The target was the HigA family addiction module antitoxin from Enterococcus.

Target sequence: MANKNGYDIEMSYVVAPGETLKEVAEELGLSHKDLAERLGITPKTISKIVNGTAPITPETALKLERVLGISSNFWNQLELNYRENLTEARVLQGTYSK

Starting nanobody, numbered sequentially rather than by an antibody scheme: QWQLVESGGGLVQAGGSLRLSCTASGFTFKNRPVGWYRQTAGNEREWVAFILGSGKTNYADSVKGRFTISRDNAKNTVYLQMNSLKPEDTAVYYCATWGRDRDSDGPVQEYWGQGTPVTVSS

Predicted structure:
Amino acid sequence: MANKNGYDIEMSYVVAPGETLKEVAEELGLSHKDLAERLGITPKTISKIVNGTAPITPETALKLERVLGISSNFWNQLELNYRENLTEARVLQGTYSK
Amino acid sequence: QWQLVESGGGLVQAGGSLRLSCTASGFTFKNRPVGWYRQTAGNEREWVAFILGSGKTNYADSVKGRFTISRDNAKNTVYLQMNSLKPEDTAVYYCATWGRDRDSDGPVQEYWGQGTPVTVSS
Repeated sequence: MANKNGYDIEMSYVVAPGETLKEVAEELGLSHKDLAERLGITPKTISKIVNGTAPITPETALKLERVLGISSNFWNQLELNYRENLTEARVLQGTYSK
Repeated sequence: QWQLVESGGGLVQAGGSLRLSCTASGFTFKNRPVGWYRQTAGNEREWVAFILGSGKTNYADSVKGRFTISRDNAKNTVYLQMNSLKPEDTAVYYCATWGRDRDSDGPVQEYWGQGTPVTVSS
């Protein structure tokens, strides 16, 4: 497990889209169970997304749009931004390891 | 009745700034997500910026570093500060929010303002 200072700084800067989903659900008064039922996916899958161990897929983004009214483009952009930031952090780490 | 009113649009030269406002009546923005969108003729609405009840913000790549979304819960208002404007920012700008009563099993309701036009001349 790589727990270097560079990781800590960059990981605190990089926020997974699931944290945004969690906040939106809380603001709308939806539990993980409520959200899962409305999306047609399992509560376990919701928990994985919220905890950052699974992505918001384009299919899930479309479901979020239909259920929440928040554009799938918003969710897809959050995933792209997250992946770009995470890739940049890994590149910087690889550069230093040389 | 729920209403969203956008204001602050107008004509501005490239490189200039505008501040858009979105004021809610009949409900409070507190603890609600609010988004700004824009639309040009013949195109779908494009997401621009989003602010959560926590104050956390997210932006489309095309506006990062130039636009800032903020909220003032005391005035029940969300702002979009637009700096370094470009002709491609020309659009009708809409604010939107979503909500439901926590004591209700009802659907999430979607609310849009009527839009405020922004024209950026070269």

All structures and binding outcomes described here were computed, and none was measured.

## Candidate 1: F50E+L52N+G99D

Introducing F50E+L52N+G99D gave looser predicted binding than the starting design, which remained the parent sequence. The changes made two hydrophobic CDR2 residues polar and added negative charge to both CDR2 and CDR3. Neither design could be placed reliably on the target, so no contact explained the decline.

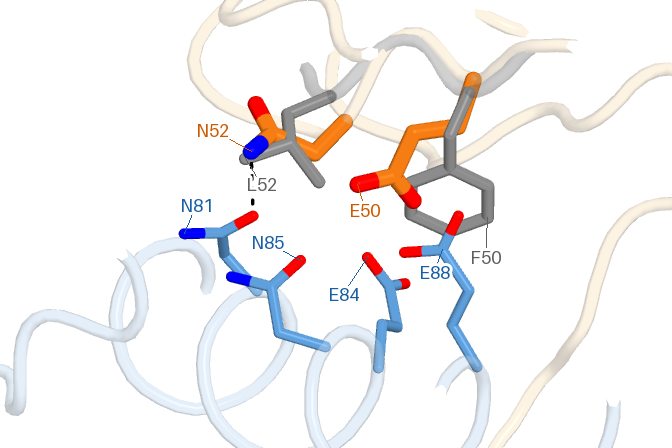
F50E and L52N near target Asn81, Glu84, Asn85 and Glu88, with the parent overlaid on the candidate's pose, old side chains in gray, new ones in orange and target residues in blue. Here and below, any dashes link polar atoms that lie close in one sampled model; some don't hold up in repeat predictions, and the text doesn't count them.

## Candidate 2: K56M

After K56M, the predicted affinity was lower, and the change was dropped. Methionine preserved a long side chain in CDR2 but removed its positive charge. That charge may have mattered, although the binding geometry was uncertain both before and after.

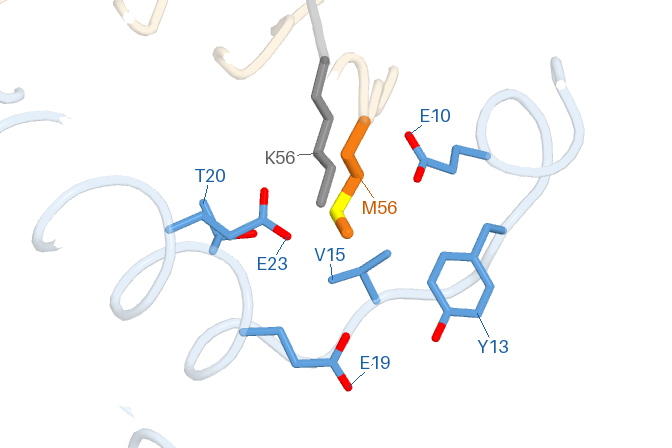
K56M with target Val15, Glu19, Thr20 and Glu23.

## Candidate 3: G53Q

The computed effect of G53Q was reduced target engagement relative to the parent sequence, which was retained. Glutamine added a side chain to CDR2 where there had been none, but neither model was reliable enough to show what it disturbed.

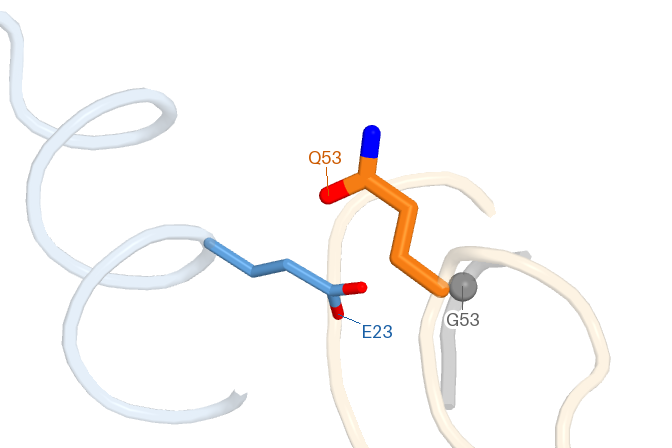
G53Q beside target Glu23, with the parent overlaid on the candidate's pose.

## Candidate 4: W98Q

With W98Q, the binder was predicted to hold the target less tightly, and the change was discarded. A large aromatic residue in CDR3 gave way to a smaller amide. Lost hydrophobic surface was a plausible cause, though there was no dependable pose to support it.

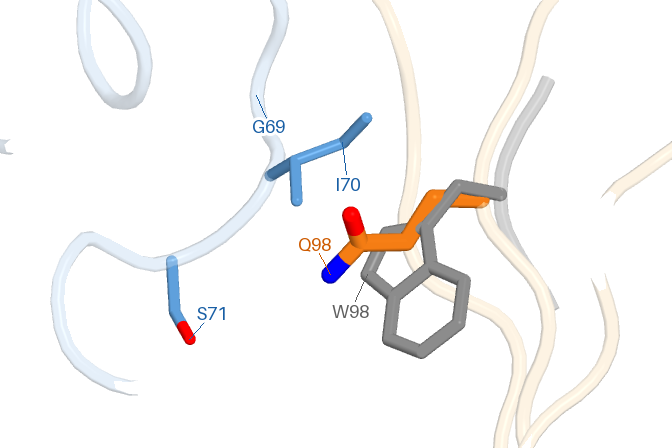
W98Q near target Gly69, Ile70 and Ser71, with the parent overlaid on the candidate's pose.

## Candidate 5: V108I

Introducing V108I gave much tighter predicted binding, and this candidate became the parent sequence. The binder, previously without a well-defined position, now settled with Ile108 of CDR3 against target Leu28 and Leu68. Isoleucine keeps the branching of valine and adds a carbon, which may have let it reach these hydrophobic side chains and anchor the loop.

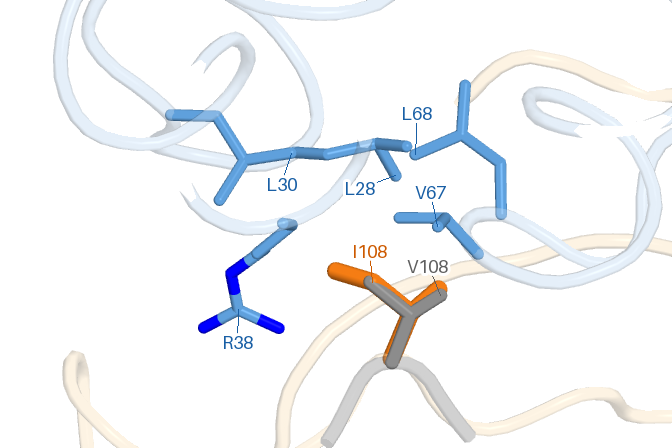
V108I among target Leu28, Leu30, Arg38, Val67 and Leu68.

## Candidate 6: K56R

After K56R, the modelled affinity was higher, and the change was carried forward. Like the lysine before it, binder Arg56 formed a hydrogen bond to target Thr20 and a salt bridge with target Glu23. Its broader guanidinium group may have served these partners better.

Elsewhere, binder Leu52 came to rest on target Thr20, and binder Arg100 and Arg102 gained hydrogen bonds to the target backbone at Leu28 and Glu27, respectively. Binder Pro33 lost its packing with target Leu28.

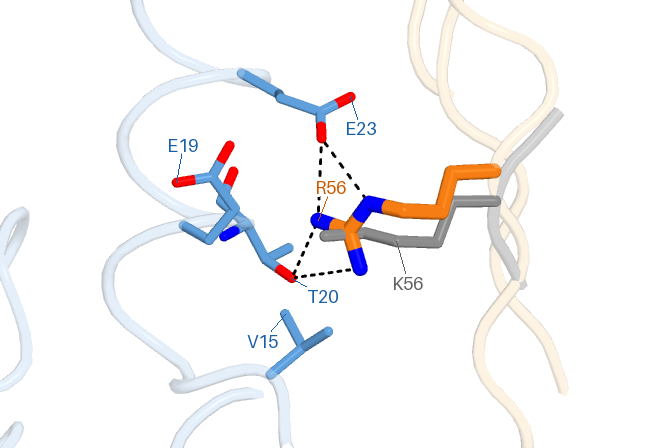
K56R with target Val15, Glu19, Thr20 and Glu23.

## Candidate 7: L52F+R56N+D105P

The predicted effect of L52F+R56N+D105P was a large reduction in engagement, so the parent sequence stood. In the parent, binder Leu52 lay against target Thr20, Glu23 and Glu27, and binder Arg56 paired with that same Glu23, while binder Asp105 only grazed target Arg38. The candidate had no reliable pose. Asparagine could not have kept the salt bridge, but the bulkier phenylalanine or the rigid proline might equally have been responsible.

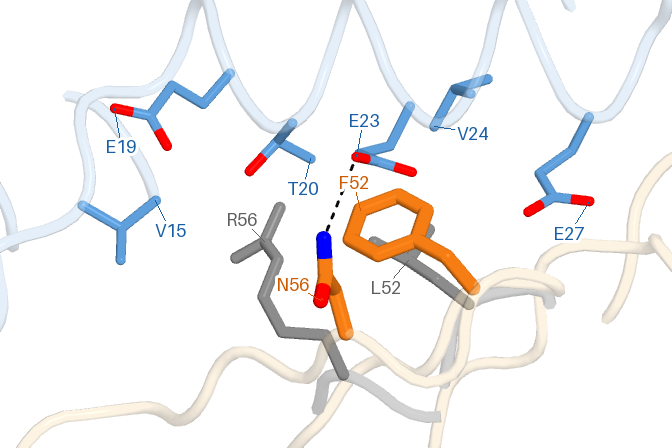
L52F and R56N near target Thr20, Glu23, Val24 and Glu27.

## Candidate 8: N58T

With N58T, the binder was expected to bind less tightly, and the change was not kept. Both asparagine and threonine at this CDR2 position rested against target Leu78. The hydrogen bond from binder Arg102 to the backbone of target Glu27 disappeared, but the local contacts offered no clear explanation.

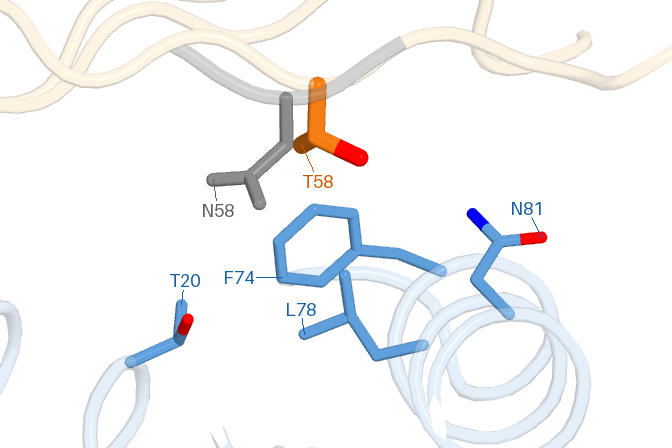
N58T with target Thr20, Phe74, Leu78 and Asn81.

## Candidate 9: G53Y

Introducing G53Y gave much looser predicted binding, leaving the parent sequence in place. The backbone of binder Gly53 had formed a hydrogen bond to target Glu27, whereas the tyrosine variant could not be positioned with confidence. So close an approach of the main chain probably left little room for an aromatic ring.

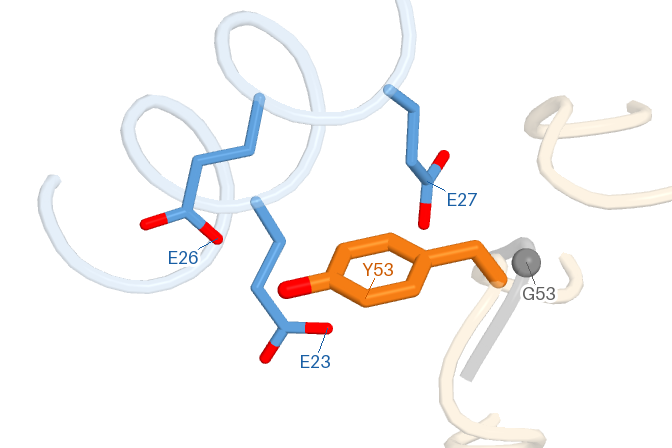
G53Y near target Glu23, Glu26 and Glu27, with the candidate overlaid on the parent's pose.

## Candidate 10: G53S

After G53S, the computed affinity was much lower, and glycine was retained. Binder Ser53 kept the backbone hydrogen bond to target Glu27 and even added side-chain bonding and packing there. In CDR3, however, Arg100 lost its hydrogen bond to the backbone of target Gly29 and its packing with target Leu30, and binder Arg102 lost its bond to the backbone of target Glu27.

Since glutamine, tyrosine and now the small serine had all fared worse, the loop may have depended on a conformation or close fit peculiar to glycine.

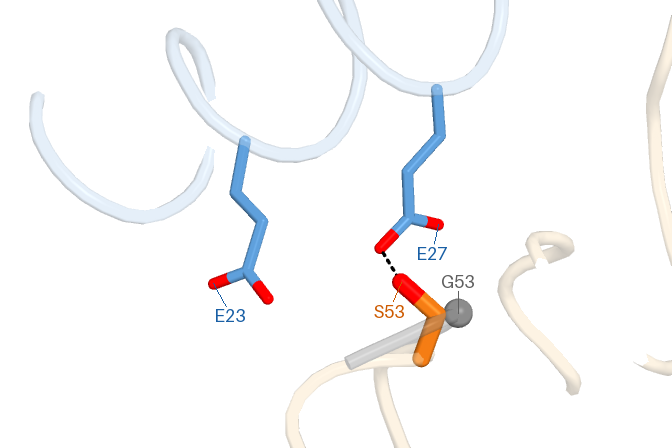
G53S beside target Glu23 and Glu27.

## Candidate 11: F50I+L52R+I108L

The modelled effect of F50I+L52R+I108L was sharply reduced engagement, and the changes were discarded. All three altered packing residues of the binder: Phe50 had lain on target Ile70 and Phe74, Leu52 along the target helix from Thr20 to Glu27, and Ile108 on target Leu28 and Leu68. No trustworthy pose remained. A poorer fit of nonpolar surfaces was a likely cause, but no single change could be blamed.

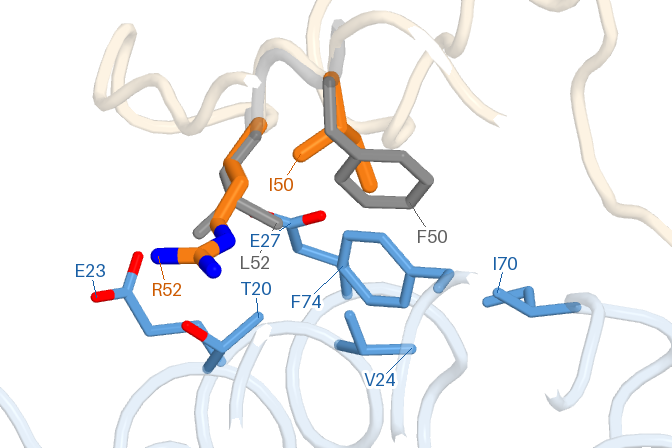
F50I and L52R near target Thr20, Glu23, Glu27, Ile70 and Phe74, with the candidate overlaid on the parent's pose.

## Candidate 12: W98E

With W98E, the binder was predicted to bind far less tightly, and the parent sequence was kept. Binder Trp98 had covered target Gly69 and Ile70 while hydrogen bonding to the backbone of that glycine. The variant's placement was uncertain. Glutamate offers neither a broad ring nor a hydrogen bond donor, and its charge was probably ill suited to this uncharged loop.

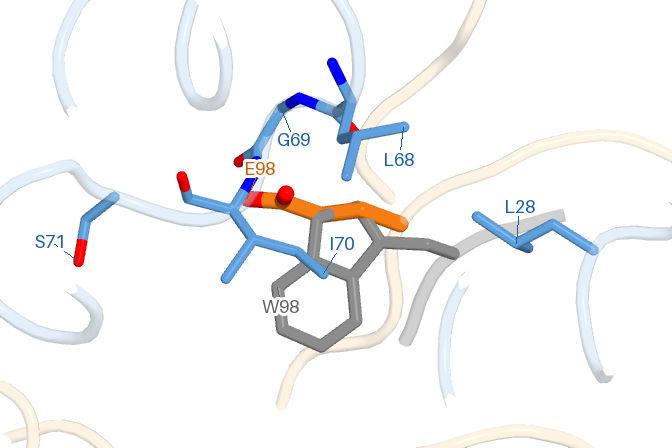
W98E near target Leu28, Leu68, Gly69 and Ile70, with the candidate overlaid on the parent's pose.

## Candidate 13: E110T

Introducing E110T gave tighter predicted binding, and the change entered the parent sequence. Glu110 in CDR3 had packed against target Gly69, whereas Thr110 only brushed target Leu68 and Gly69. Binder Ile108 gained contact with target Leu30, and binder Arg102 lost its hydrogen bond to the backbone of target Glu27. Removing a charge from the edge of a hydrophobic patch may have helped CDR3 settle, even as direct contact at this position diminished.

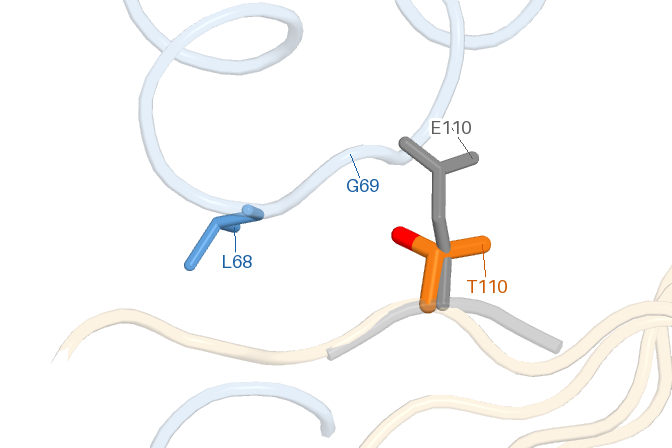
E110T beside target Leu68 and Gly69.

## Candidate 14: W98Q

After W98Q was tried again, now in the updated parent sequence, the predicted affinity was lower, and tryptophan stayed. Binder Gln98 preserved the hydrogen bond to the backbone of target Gly69 and the contact with target Ile70, but no longer packed against the glycine. New framework contacts, from Trp47 to target Asn73 and from Asp61 to target Gln77, did not compensate. Together with W98E, this suggested that the ring's surface mattered in addition to its hydrogen bond.

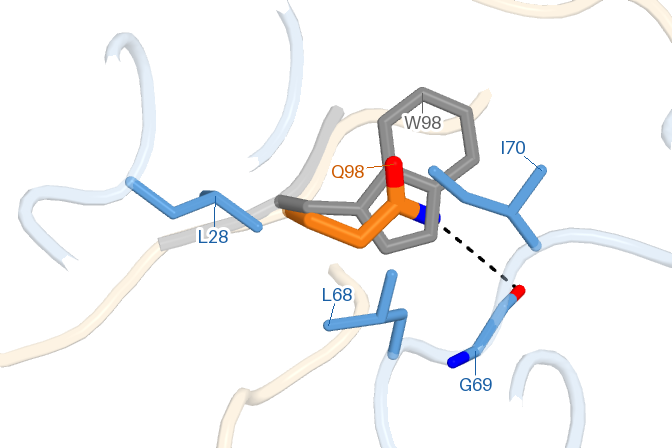
W98Q with target Leu28, Leu68, Gly69 and Ile70.

## Candidate 15: R32K+G99R+R100Y

The computed effect of R32K+G99R+R100Y was improved engagement, and all three changes were carried forward. Before and after, binder positions 32 and 99 made only glancing contact with target Glu27 and Leu28, respectively. Binder Arg100 had bonded to the backbone of target Gly29 and packed against target Leu30, but it sat close to the like charge of target Arg38. Tyr100 lay against the same glycine and leucine without that repulsion.

Target Arg38 now formed a salt bridge with binder Asp105 and packed with binder Ile108, which gave up its packing on target Leu28. The backbone of binder Ser54 also gained a hydrogen bond to target Glu27. Relief of the charge conflict was a reasonable explanation, although R100Y was never tested alone.

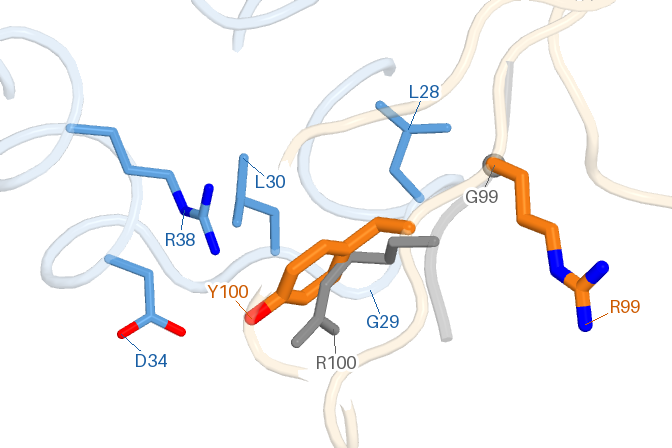
G99R and R100Y near target Leu28, Gly29, Leu30, Asp34 and Arg38.

## Candidate 16: P33N+F50E+R99E

With P33N+F50E+R99E, the binder was expected to bind much less tightly, and none of the changes was kept. Binder Pro33 had rested on target Glu27 and Leu28, and binder Phe50 on target Val24, Ile70 and Phe74, while binder Arg99 was peripheral. The candidate lacked a credible pose. Directing glutamate at a hydrophobic patch was probably costly, but here, as in the first candidate, F50E was not isolated.

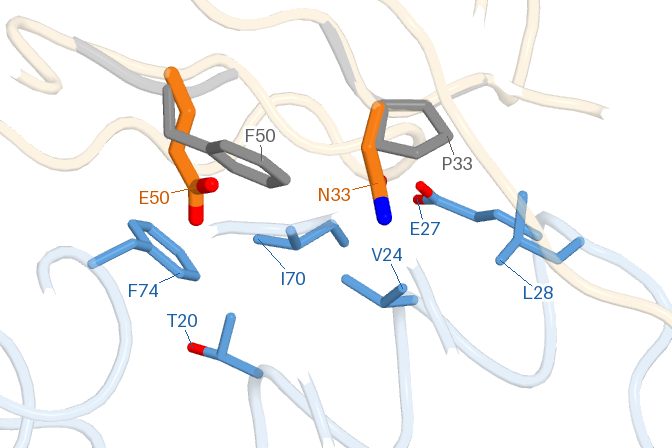
P33N and F50E near target Val24, Glu27, Leu28, Ile70 and Phe74, with the candidate overlaid on the parent's pose.

## Candidate 17: P33I

Introducing P33I gave much looser modelled binding, so proline was retained in CDR1. Binder Ile33 still touched target Glu27 but exchanged target Leu28 for Val24. Binder Phe50 lost its own packing on that valine, and binder Leu52 and Ser54 lost their contacts with target Glu27.

The gains did not offset this: the binder's Ser54 backbone bonded to target Glu23, its Tyr100 bonded to target Arg38, and its Ile108 regained target Leu28. The larger side chain may have displaced CDR2 from its preferred seat.

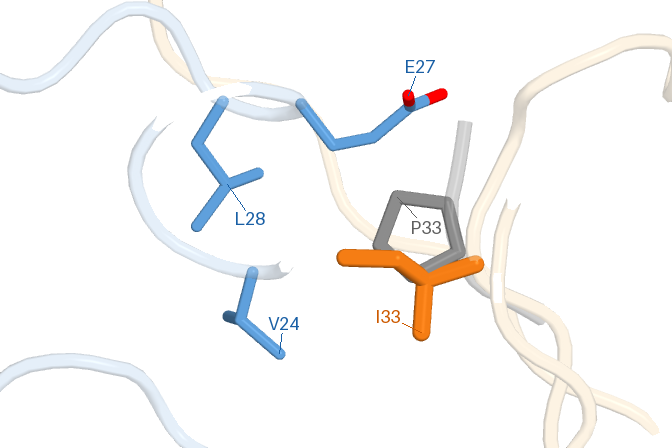
P33I with target Val24, Glu27 and Leu28.

## Candidate 18: G53N

After G53N, the predicted affinity was much lower, and the change was rejected. The backbone hydrogen bond from this position to target Glu27 survived, but that from binder Ser54 did not. Target Thr20 also lost its packing with binder Leu52 and its hydrogen bond with binder Arg56. As with serine, adding a side chain here seemed to unsettle other parts of the interface.

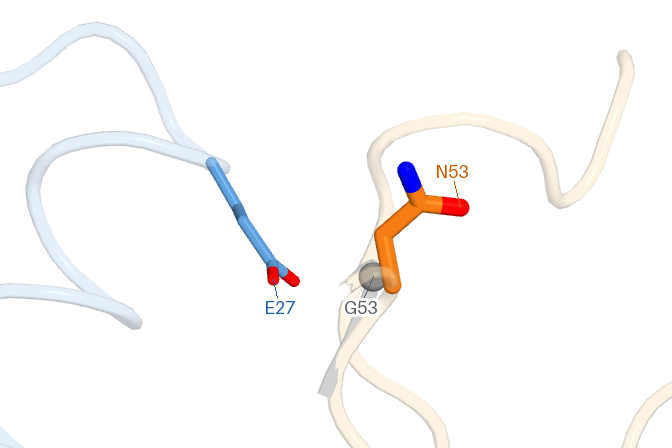
G53N beside target Glu27.

## The resulting design and the target's preferences

The best design was candidate 15, which carried R32K+K56R+G99R+R100Y+V108I+E110T. It was predicted to bind far better than the starting nanobody, and its interface was modelled with confidence.

Final sequence: QWQLVESGGGLVQAGGSLRLSCTASGFTFKNKPVGWYRQTAGNEREWVAFILGSGRTNYADSVKGRFTISRDNAKNTVYLQMNSLKPEDTAVYYCATWRYDRDSDGPIQTYWGQGTPVTVSS

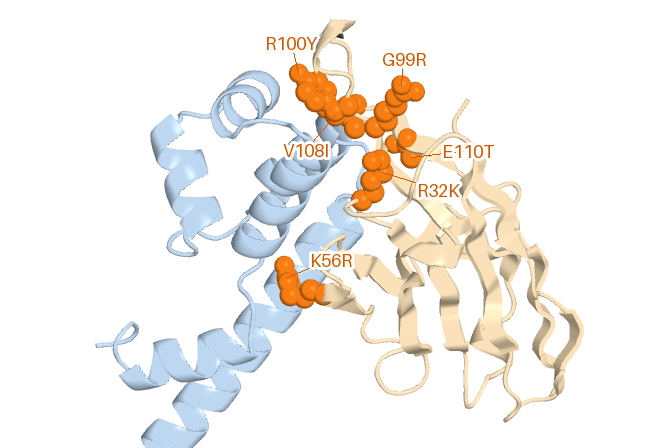
The whole final complex, with the target in pale blue, the binder in pale orange and side chains that differ from the start as orange spheres.

The predictions favored a binder that covered the target's hydrophobic surface with closely fitting side chains. Ile108, the only single change to bring a large gain, met target Leu30, Arg38 and Leu68. Trp98 supplied a ring for target Leu28, Gly69 and Ile70, together with a hydrogen bond to the backbone. The aromatic Phe50 covered target Val24, Ile70 and Phe74, though it was only ever changed in combination, and the compact Pro33 fitted against target Glu27 and Leu28.

Around this core, the predictions favored complementary charge and a close approach of CDR2. On the binder, that meant arginine at 56 for target Thr20 and Glu23, leucine at 52 along the same helix, glycine at 53 beside target Glu27, and asparagine rather than threonine at 58. Near target Arg38, the preferred design had a neutral Tyr100 and an acidic Asp105, while threonine was better than glutamate at binder position 110.

The models disfavored every replacement tried for binder Gly53, smaller polar residues at 98, isoleucine at 33, loss of the positive charge at 56, and combinations that placed charge at 50 or 52. Added contacts were not sufficient in themselves, since several candidates gained some while losing others and were predicted to bind less well.